Student: The target is a WD40/YVTN/BNR-like repeat-containing protein from Barnesiella intestinihominis: MLVSSCAIDGDVFTSTDGLNWKRLFTEISCQCITFDGKQFVAGGGGGRIWTSTDGENWTEHRALPSNFLPSKIKYGNGNYIIMGTLNRYWFVNQFVAISKDGINWTDLKKVTDESINDFCFITE

The starting design is an 82-residue minibinder: DDNKKYKFADLFYFVRKGILYIVGVIMSDKPYTLKEAKKEHKKYRKKELKKAKKKYKDIKEIKSFMIVRNVEDGTEAIFPLN

This is the structural model for those sequences.
Amino acid sequence: MLVSSCAIDGDVFTSTDGLNWKRLFTEISCQCITFDGKQFVAGGGGGRIWTSTDGENWTEHRALPSNFLPSKIKYGNGNYIIMGTLNRYWFVNQFVAISKDGINWTDLKKVTDESINDFCFITE
Amino acid sequence: DDNKKYKFADLFYFVRKGILYIVGVIMSDKPYTLKEAKKEHKKYRKKELKKAKKKYKDIKEIKSFMIVRNVEDGTEAIFPLN
């Protein structure tokens, strides 16, 4: 079982058993992370997206605007969705981008002015 | 307009009690004219709203938008379709 998580300080924790965790000191500045069954995709600082198949070796992609602050990323129904804010919009302006491969992303689009705690897929 | 071809990405969603619910995501696999893209969007919106209402019967509306990218010059447009 391969799992990875963002630490508060932006490092990555990874585990093969969910009980014993290894801390990776990385330049990711990890804010959110998800797994699609084959790869991890993490939203990091500076509008960068990072991918890894093993949770240890990470590839940088300059995919999103440098002022994007990601908070959540999820994989569902064959698509990645990343959500966050631009600049200092007081966390009430939520933007999303969409990707099929975790590398190529649509432009960010505002989906609400409200404060959002989470998102989920309601169908497959 | 009718000669230009676009790839598109559609998002269908609603917000409820601080949670963003993703109803559906569609990304085109081939270029479409803008007229074709709008027609496909309308078709999928109807389908996804019907599915969403089966699961969350108190939904009054879903919001949607379509991002289109011209395949020749890379210019992008957004159509907020509710």

How does it sit?

Tutor: Its second strand pairs with a target strand, L20 and I22 making backbone hydrogen bonds to target D118, C120 and I122. Neighboring strands cover target V96, I98 and V111 and reach the target loop around D107. All structures and binding effects here are computed, and none has been tested experimentally.

Student: The first round combines D10Y and K55I. Binder D10 grazes target I98, and K55, in the helix, grazes I122. What happens?

Tutor: Predicted binding is essentially unchanged, so the start remains the working design. I55 packs against target I122, but binder Y56 loses that contact and Y13 loses a hydrogen bond, so gains and losses may cancel.

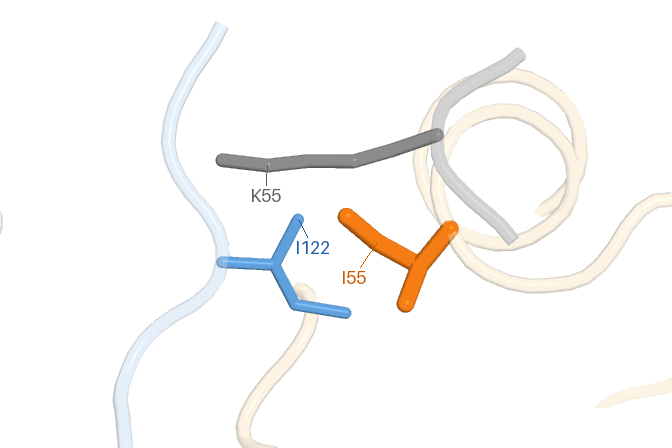
K55I beside target I122, with the old side chain gray, the new one orange and target residues blue. Each close-up shows one of several predicted models, with close polar atoms joined by dashes; the text follows the consensus of the predictions, so the two can differ.

Student: What about V23I and A52F? V23, on strand 2, brushes target I122, while helical A52 has no lasting contact.

Tutor: The pair ranks far worse. The binder cannot be placed reliably, so contacts offer no explanation.

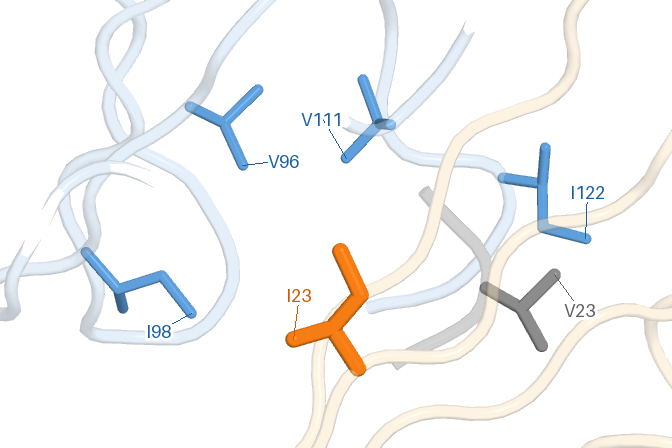
V23I overlaid on the earlier pose, near target V96, I98, V111 and I122.

Student: And G18L with I67S? Loop residue G18 hydrogen-bonds to the backbone of target N117, and I67 rests on target T106 and K109.

Tutor: Predicted binding is greatly reduced, with no dependable pose. The loop may need glycine's flexibility, or serine may pack too little; the effects cannot be separated.

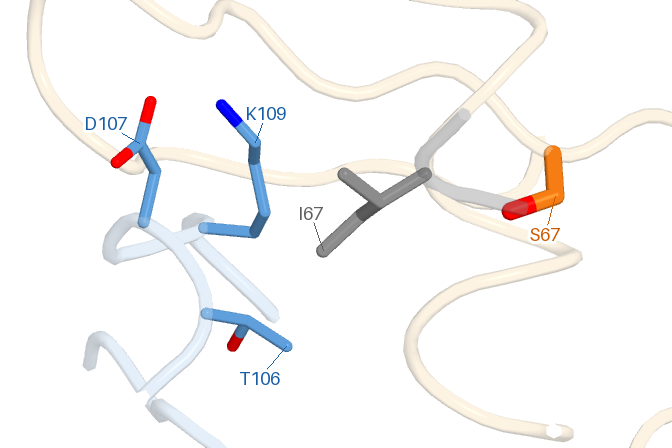
I67S overlaid on the earlier pose, near target T106, D107 and K109.

Student: M27, on strand 2, lies against target I98, K100 and T106. What does M27Q do?

Tutor: It is predicted to stabilize the complex and enters the working design. Q27 still touches K100 and hydrogen-bonds to target N79, suggesting that a polar group suits this spot. Elsewhere, binder K55 and E76 gain hydrogen bonds, while R69 loses its salt bridge to target D107.

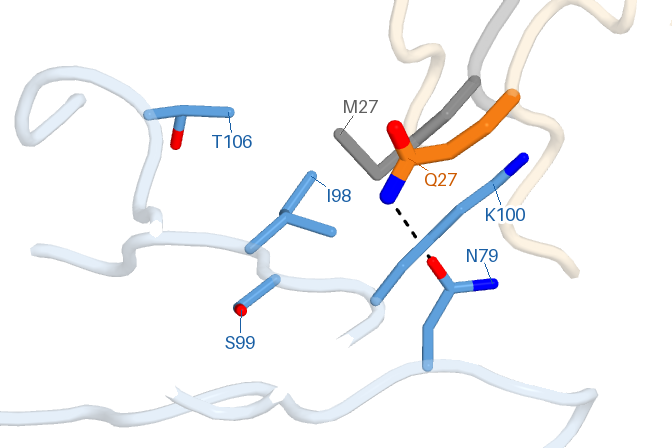
M27Q among target N79, I98, K100 and T106.

Student: Next come Y13S, V23I and R69F. Y13 packs against target V111 and bonds to its backbone, V23 now touches target I122, and R69 skims target W105.

Tutor: This is a much poorer predicted binder, without a reliable pose. Losing the tyrosine's contacts could matter, but so could V23I, which also appears in an earlier large drop.

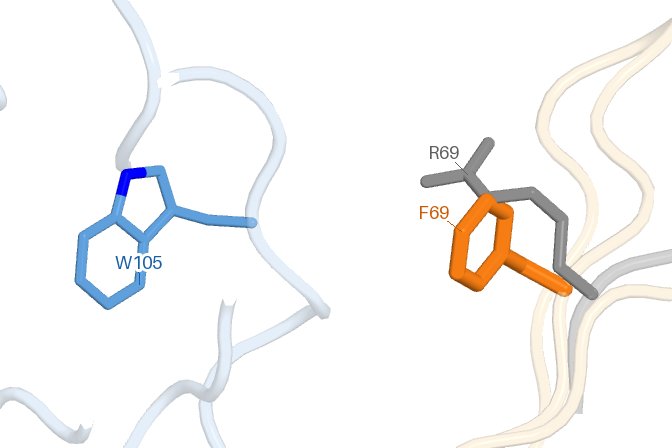
R69F overlaid on the earlier pose, beside target W105.

Student: How do P31A and E76Q fare? P31 is a loop residue without steady contact. E76, on strand 4, bonds to the backbone of target D107, close to its negative charge.

Tutor: Predicted binding is improved, and both are carried forward. Q76 keeps the backbone bond, adds another hydrogen bond to D107 and packs against target T106. Relief of charge repulsion is a likely reason, although A31, still without contact, could contribute.

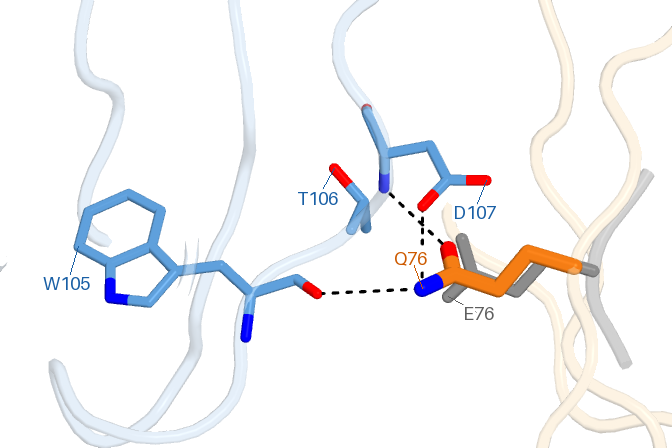
E76Q beside target W105, T106 and D107.

Student: F65, on strand 3, sits against target V96, K109 and V111. What comes of F65Y?

Tutor: It is predicted to weaken binding sharply. Y65 retains only K109, so the added hydroxyl may keep the ring from settling against the two nonpolar valines.

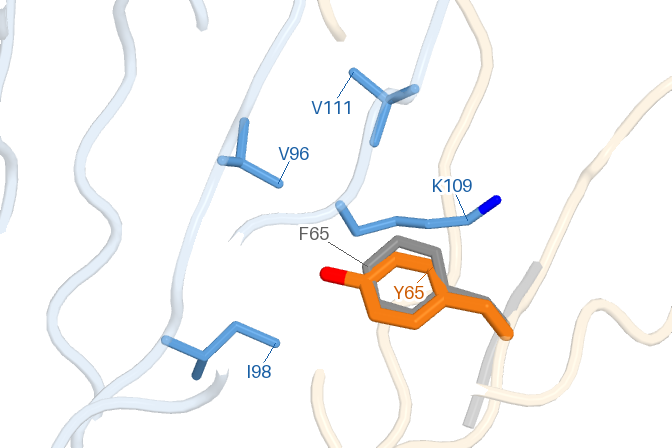
F65Y among target V96, I98, K109 and V111.

Student: Suppose F65Y comes with R69Q, where R69 now hydrogen-bonds to the backbone of target W105?

Tutor: That ranks worse than the working design. Y65 again holds only target K109, and the shorter Q69 has no steady contact. The contacts do not clearly explain why this drop is smaller.

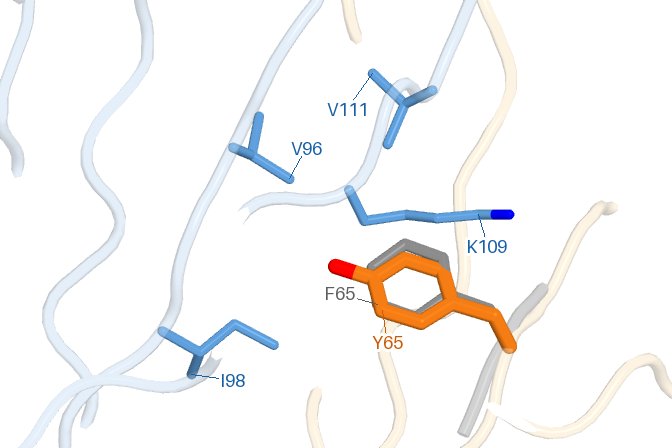
F65Y with target V96, I98, K109 and V111.

Student: And F65E with R69H, replacing the same ring and arginine?

Tutor: They are predicted to destabilize the complex greatly. The binder shifts, E65 makes no lasting contact, and H69 only grazes target T106 and D107. A carboxylate probably suits the valine patch poorly, though the histidine may share the blame.

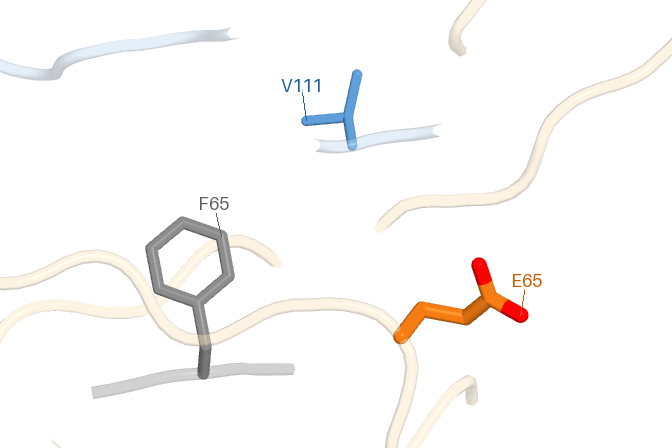
F65E near target V111, with the old binder overlaid on the new pose.

Student: What of S28N and A52E? S28, in a loop, has no steady partner, and A52 now brushes target I122.

Tutor: Predicted binding is much reduced. The contacts stay as they are and do not explain it.

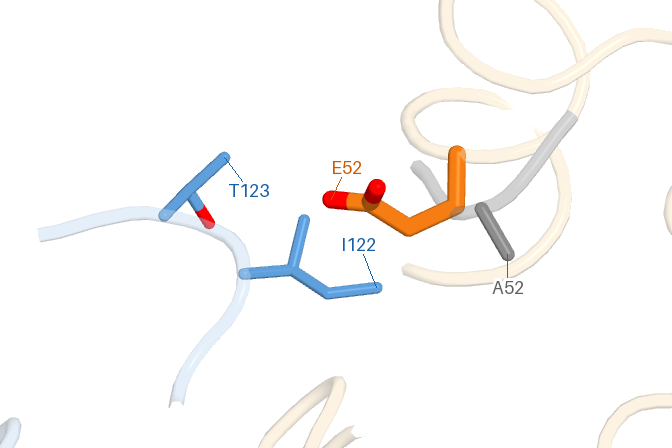
A52E near target I122 and T123.

Student: N3 is another binder loop residue without steady contact. How does N3D do?

Tutor: It ranks far worse. D3 adds a negative charge but has no steady contact either, leaving the cause unclear.

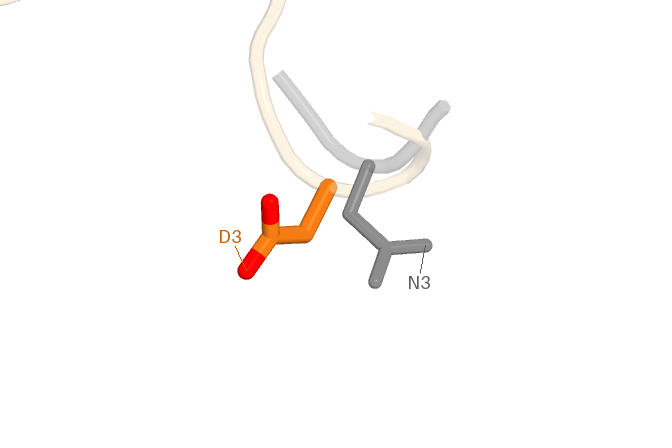
N3D, with the old binder overlaid on the new pose and no target residue close enough to draw.

Student: The next round has Q76R, P80F and N82E. Q76 holds target T106 and D107, while the two loop residues have no lasting contacts.

Tutor: The result is a far poorer predicted binder. R76 forms a salt bridge with D107 and F80 meets target K109, but the glutamine's hydrogen bonds go, and binder F65 leaves target V96. Those losses may outweigh the new attractions.

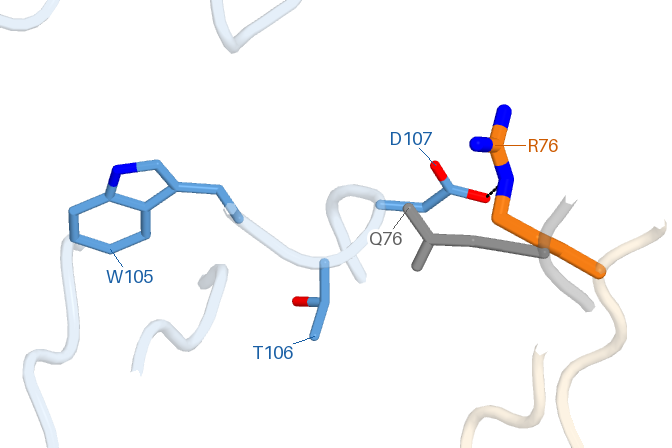
Q76R beside target W105, T106 and D107.

Student: What about D10N, I19M and F65Y? D10 has no steady contact, I19 lightly touches target I116 and D118 through C120, and F65 covers target V96, K109 and V111.

Tutor: Together they are predicted to strengthen binding, and all three join the working design. M19, on strand 2, packs against target D118 and F119, N10 has no steady partner, and Y65 keeps only K109. Since F65Y alone ranks far worse, the gain presumably depends on the flexible methionine's reach, the removal of D10's charge, or both.

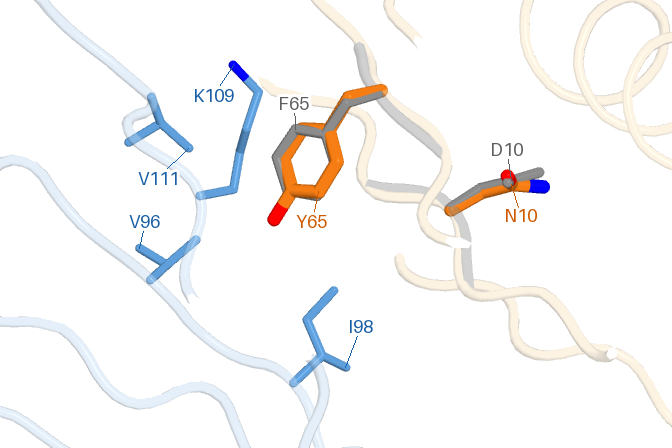
F65Y and D10N with target V96, I98, K109 and V111.

Student: And K51R with I67T? Helical K51 skims target T123, and I67 rests on target T106.

Tutor: Predicted binding is about the same, and neither is kept. R51 only brushes the target. T67 still packs against T106, perhaps because threonine branches as isoleucine does.

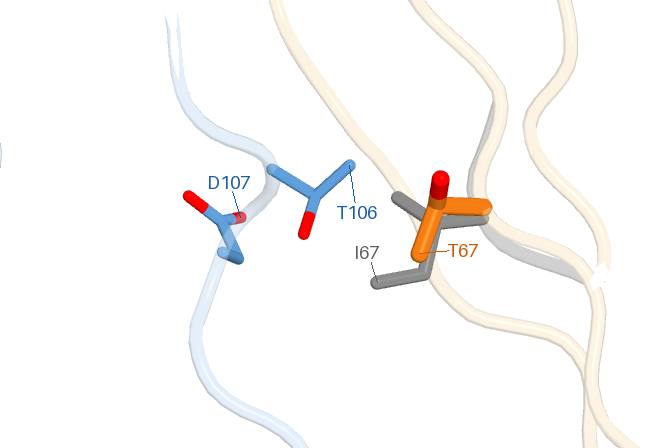
I67T beside target T106 and D107.

Student: How about L11S, L20N and K55F? L11 covers target I98, L20 lies against target V111, I116 and F119, and K55 grazes target I122.

Tutor: They rank far worse and give no trustworthy pose. Making both leucines polar plausibly strips away nonpolar packing, though no single mutation can be blamed.

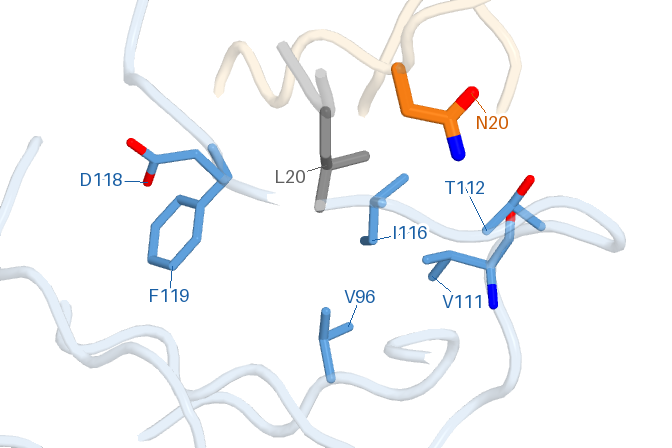
L20N overlaid on the earlier pose, near target V111, I116, D118 and F119.

Student: What does L20I do alone at that site?

Tutor: It ranks about level, so leucine stays. I20 loses target V111 but keeps I116, F119 and the backbone pairing, which apparently suffices.

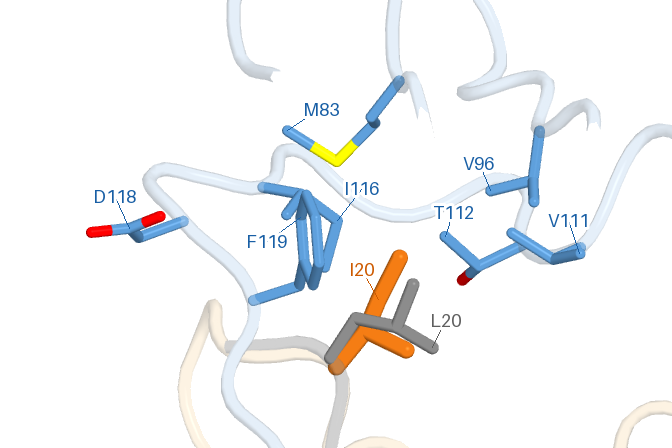
L20I among target V111, I116, D118 and F119.

Student: And L11N, L20F and Q76M? These replace the same two leucines and the glutamine bonded to target D107.

Tutor: Predicted binding is sharply reduced, and the binder's placement is uncertain. Asparagine may suit target I98 poorly, phenylalanine may crowd its site, and methionine cannot reproduce the amide's hydrogen bonds.

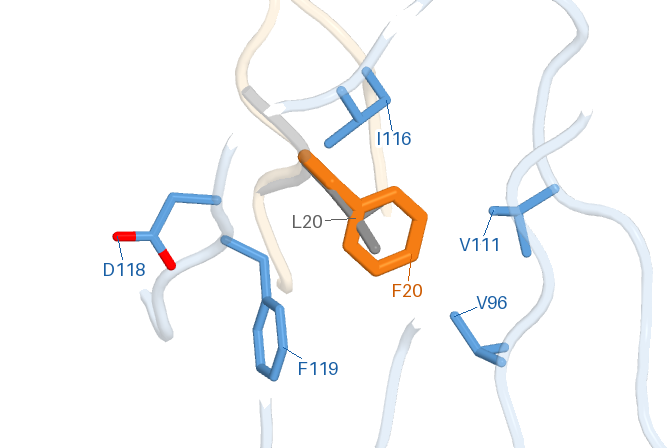
L20F with target V96, V111, I116 and F119.

Student: Q27 bonds to target N79 and touches K100. What happens with Q27S?

Tutor: Predicted binding is effectively unchanged, and glutamine stays. Serine keeps both contacts, suggesting that hydrogen bonding matters more here than length, although binder Y13 loses its bond to target V111.

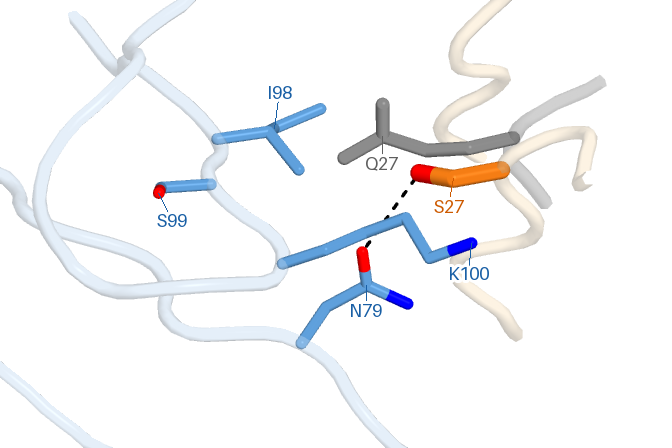
Q27S among target N79, I98, S99 and K100.

Student: Which design is best overall?

Tutor: The one carrying D10N, I19M, M27Q, P31A, F65Y and E76Q. It ranks far better than the start, with a confidently predicted interface: DDNKKYKFANLFYFVRKGMLYIVGVIQSDKAYTLKEAKKEHKKYRKKELKKAKKKYKDIKEIKSYMIVRNVEDGTQAIFPLN

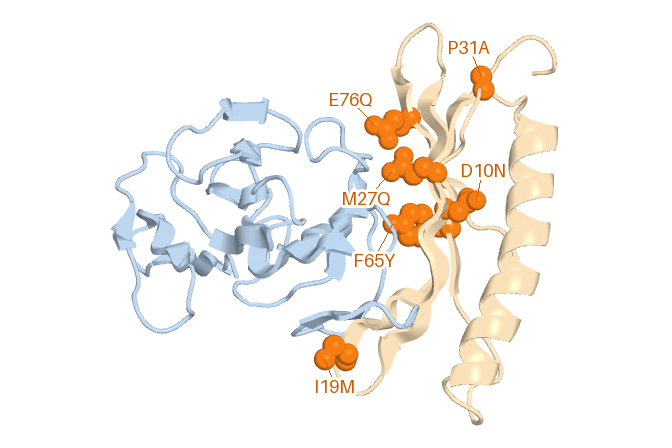
The final complex, with the target pale blue, the binder pale orange and side chains that differ from the start as orange spheres.

Student: So what does this target want from a binder?

Tutor: The predictions favor backbone pairing along target N117 to I122, supplied by binder G18, L20 and I22, with nonpolar packing around it. Position 20 takes leucine or isoleucine, L11 and V25 cover target I98, Y13 holds target V111, and M19 may add to the packing. At the polar edge, they favor glutamine or serine at binder 27 for target N79, and apparently a neutral amide at 76 for target D107.

At binder 65, phenylalanine is preferred when compared directly, even though the best design carries tyrosine. The predictions argue against charge at 65 or 76, polar replacements for L11 and L20, and giving up Y13 or G18, though these warnings all come from combined mutations.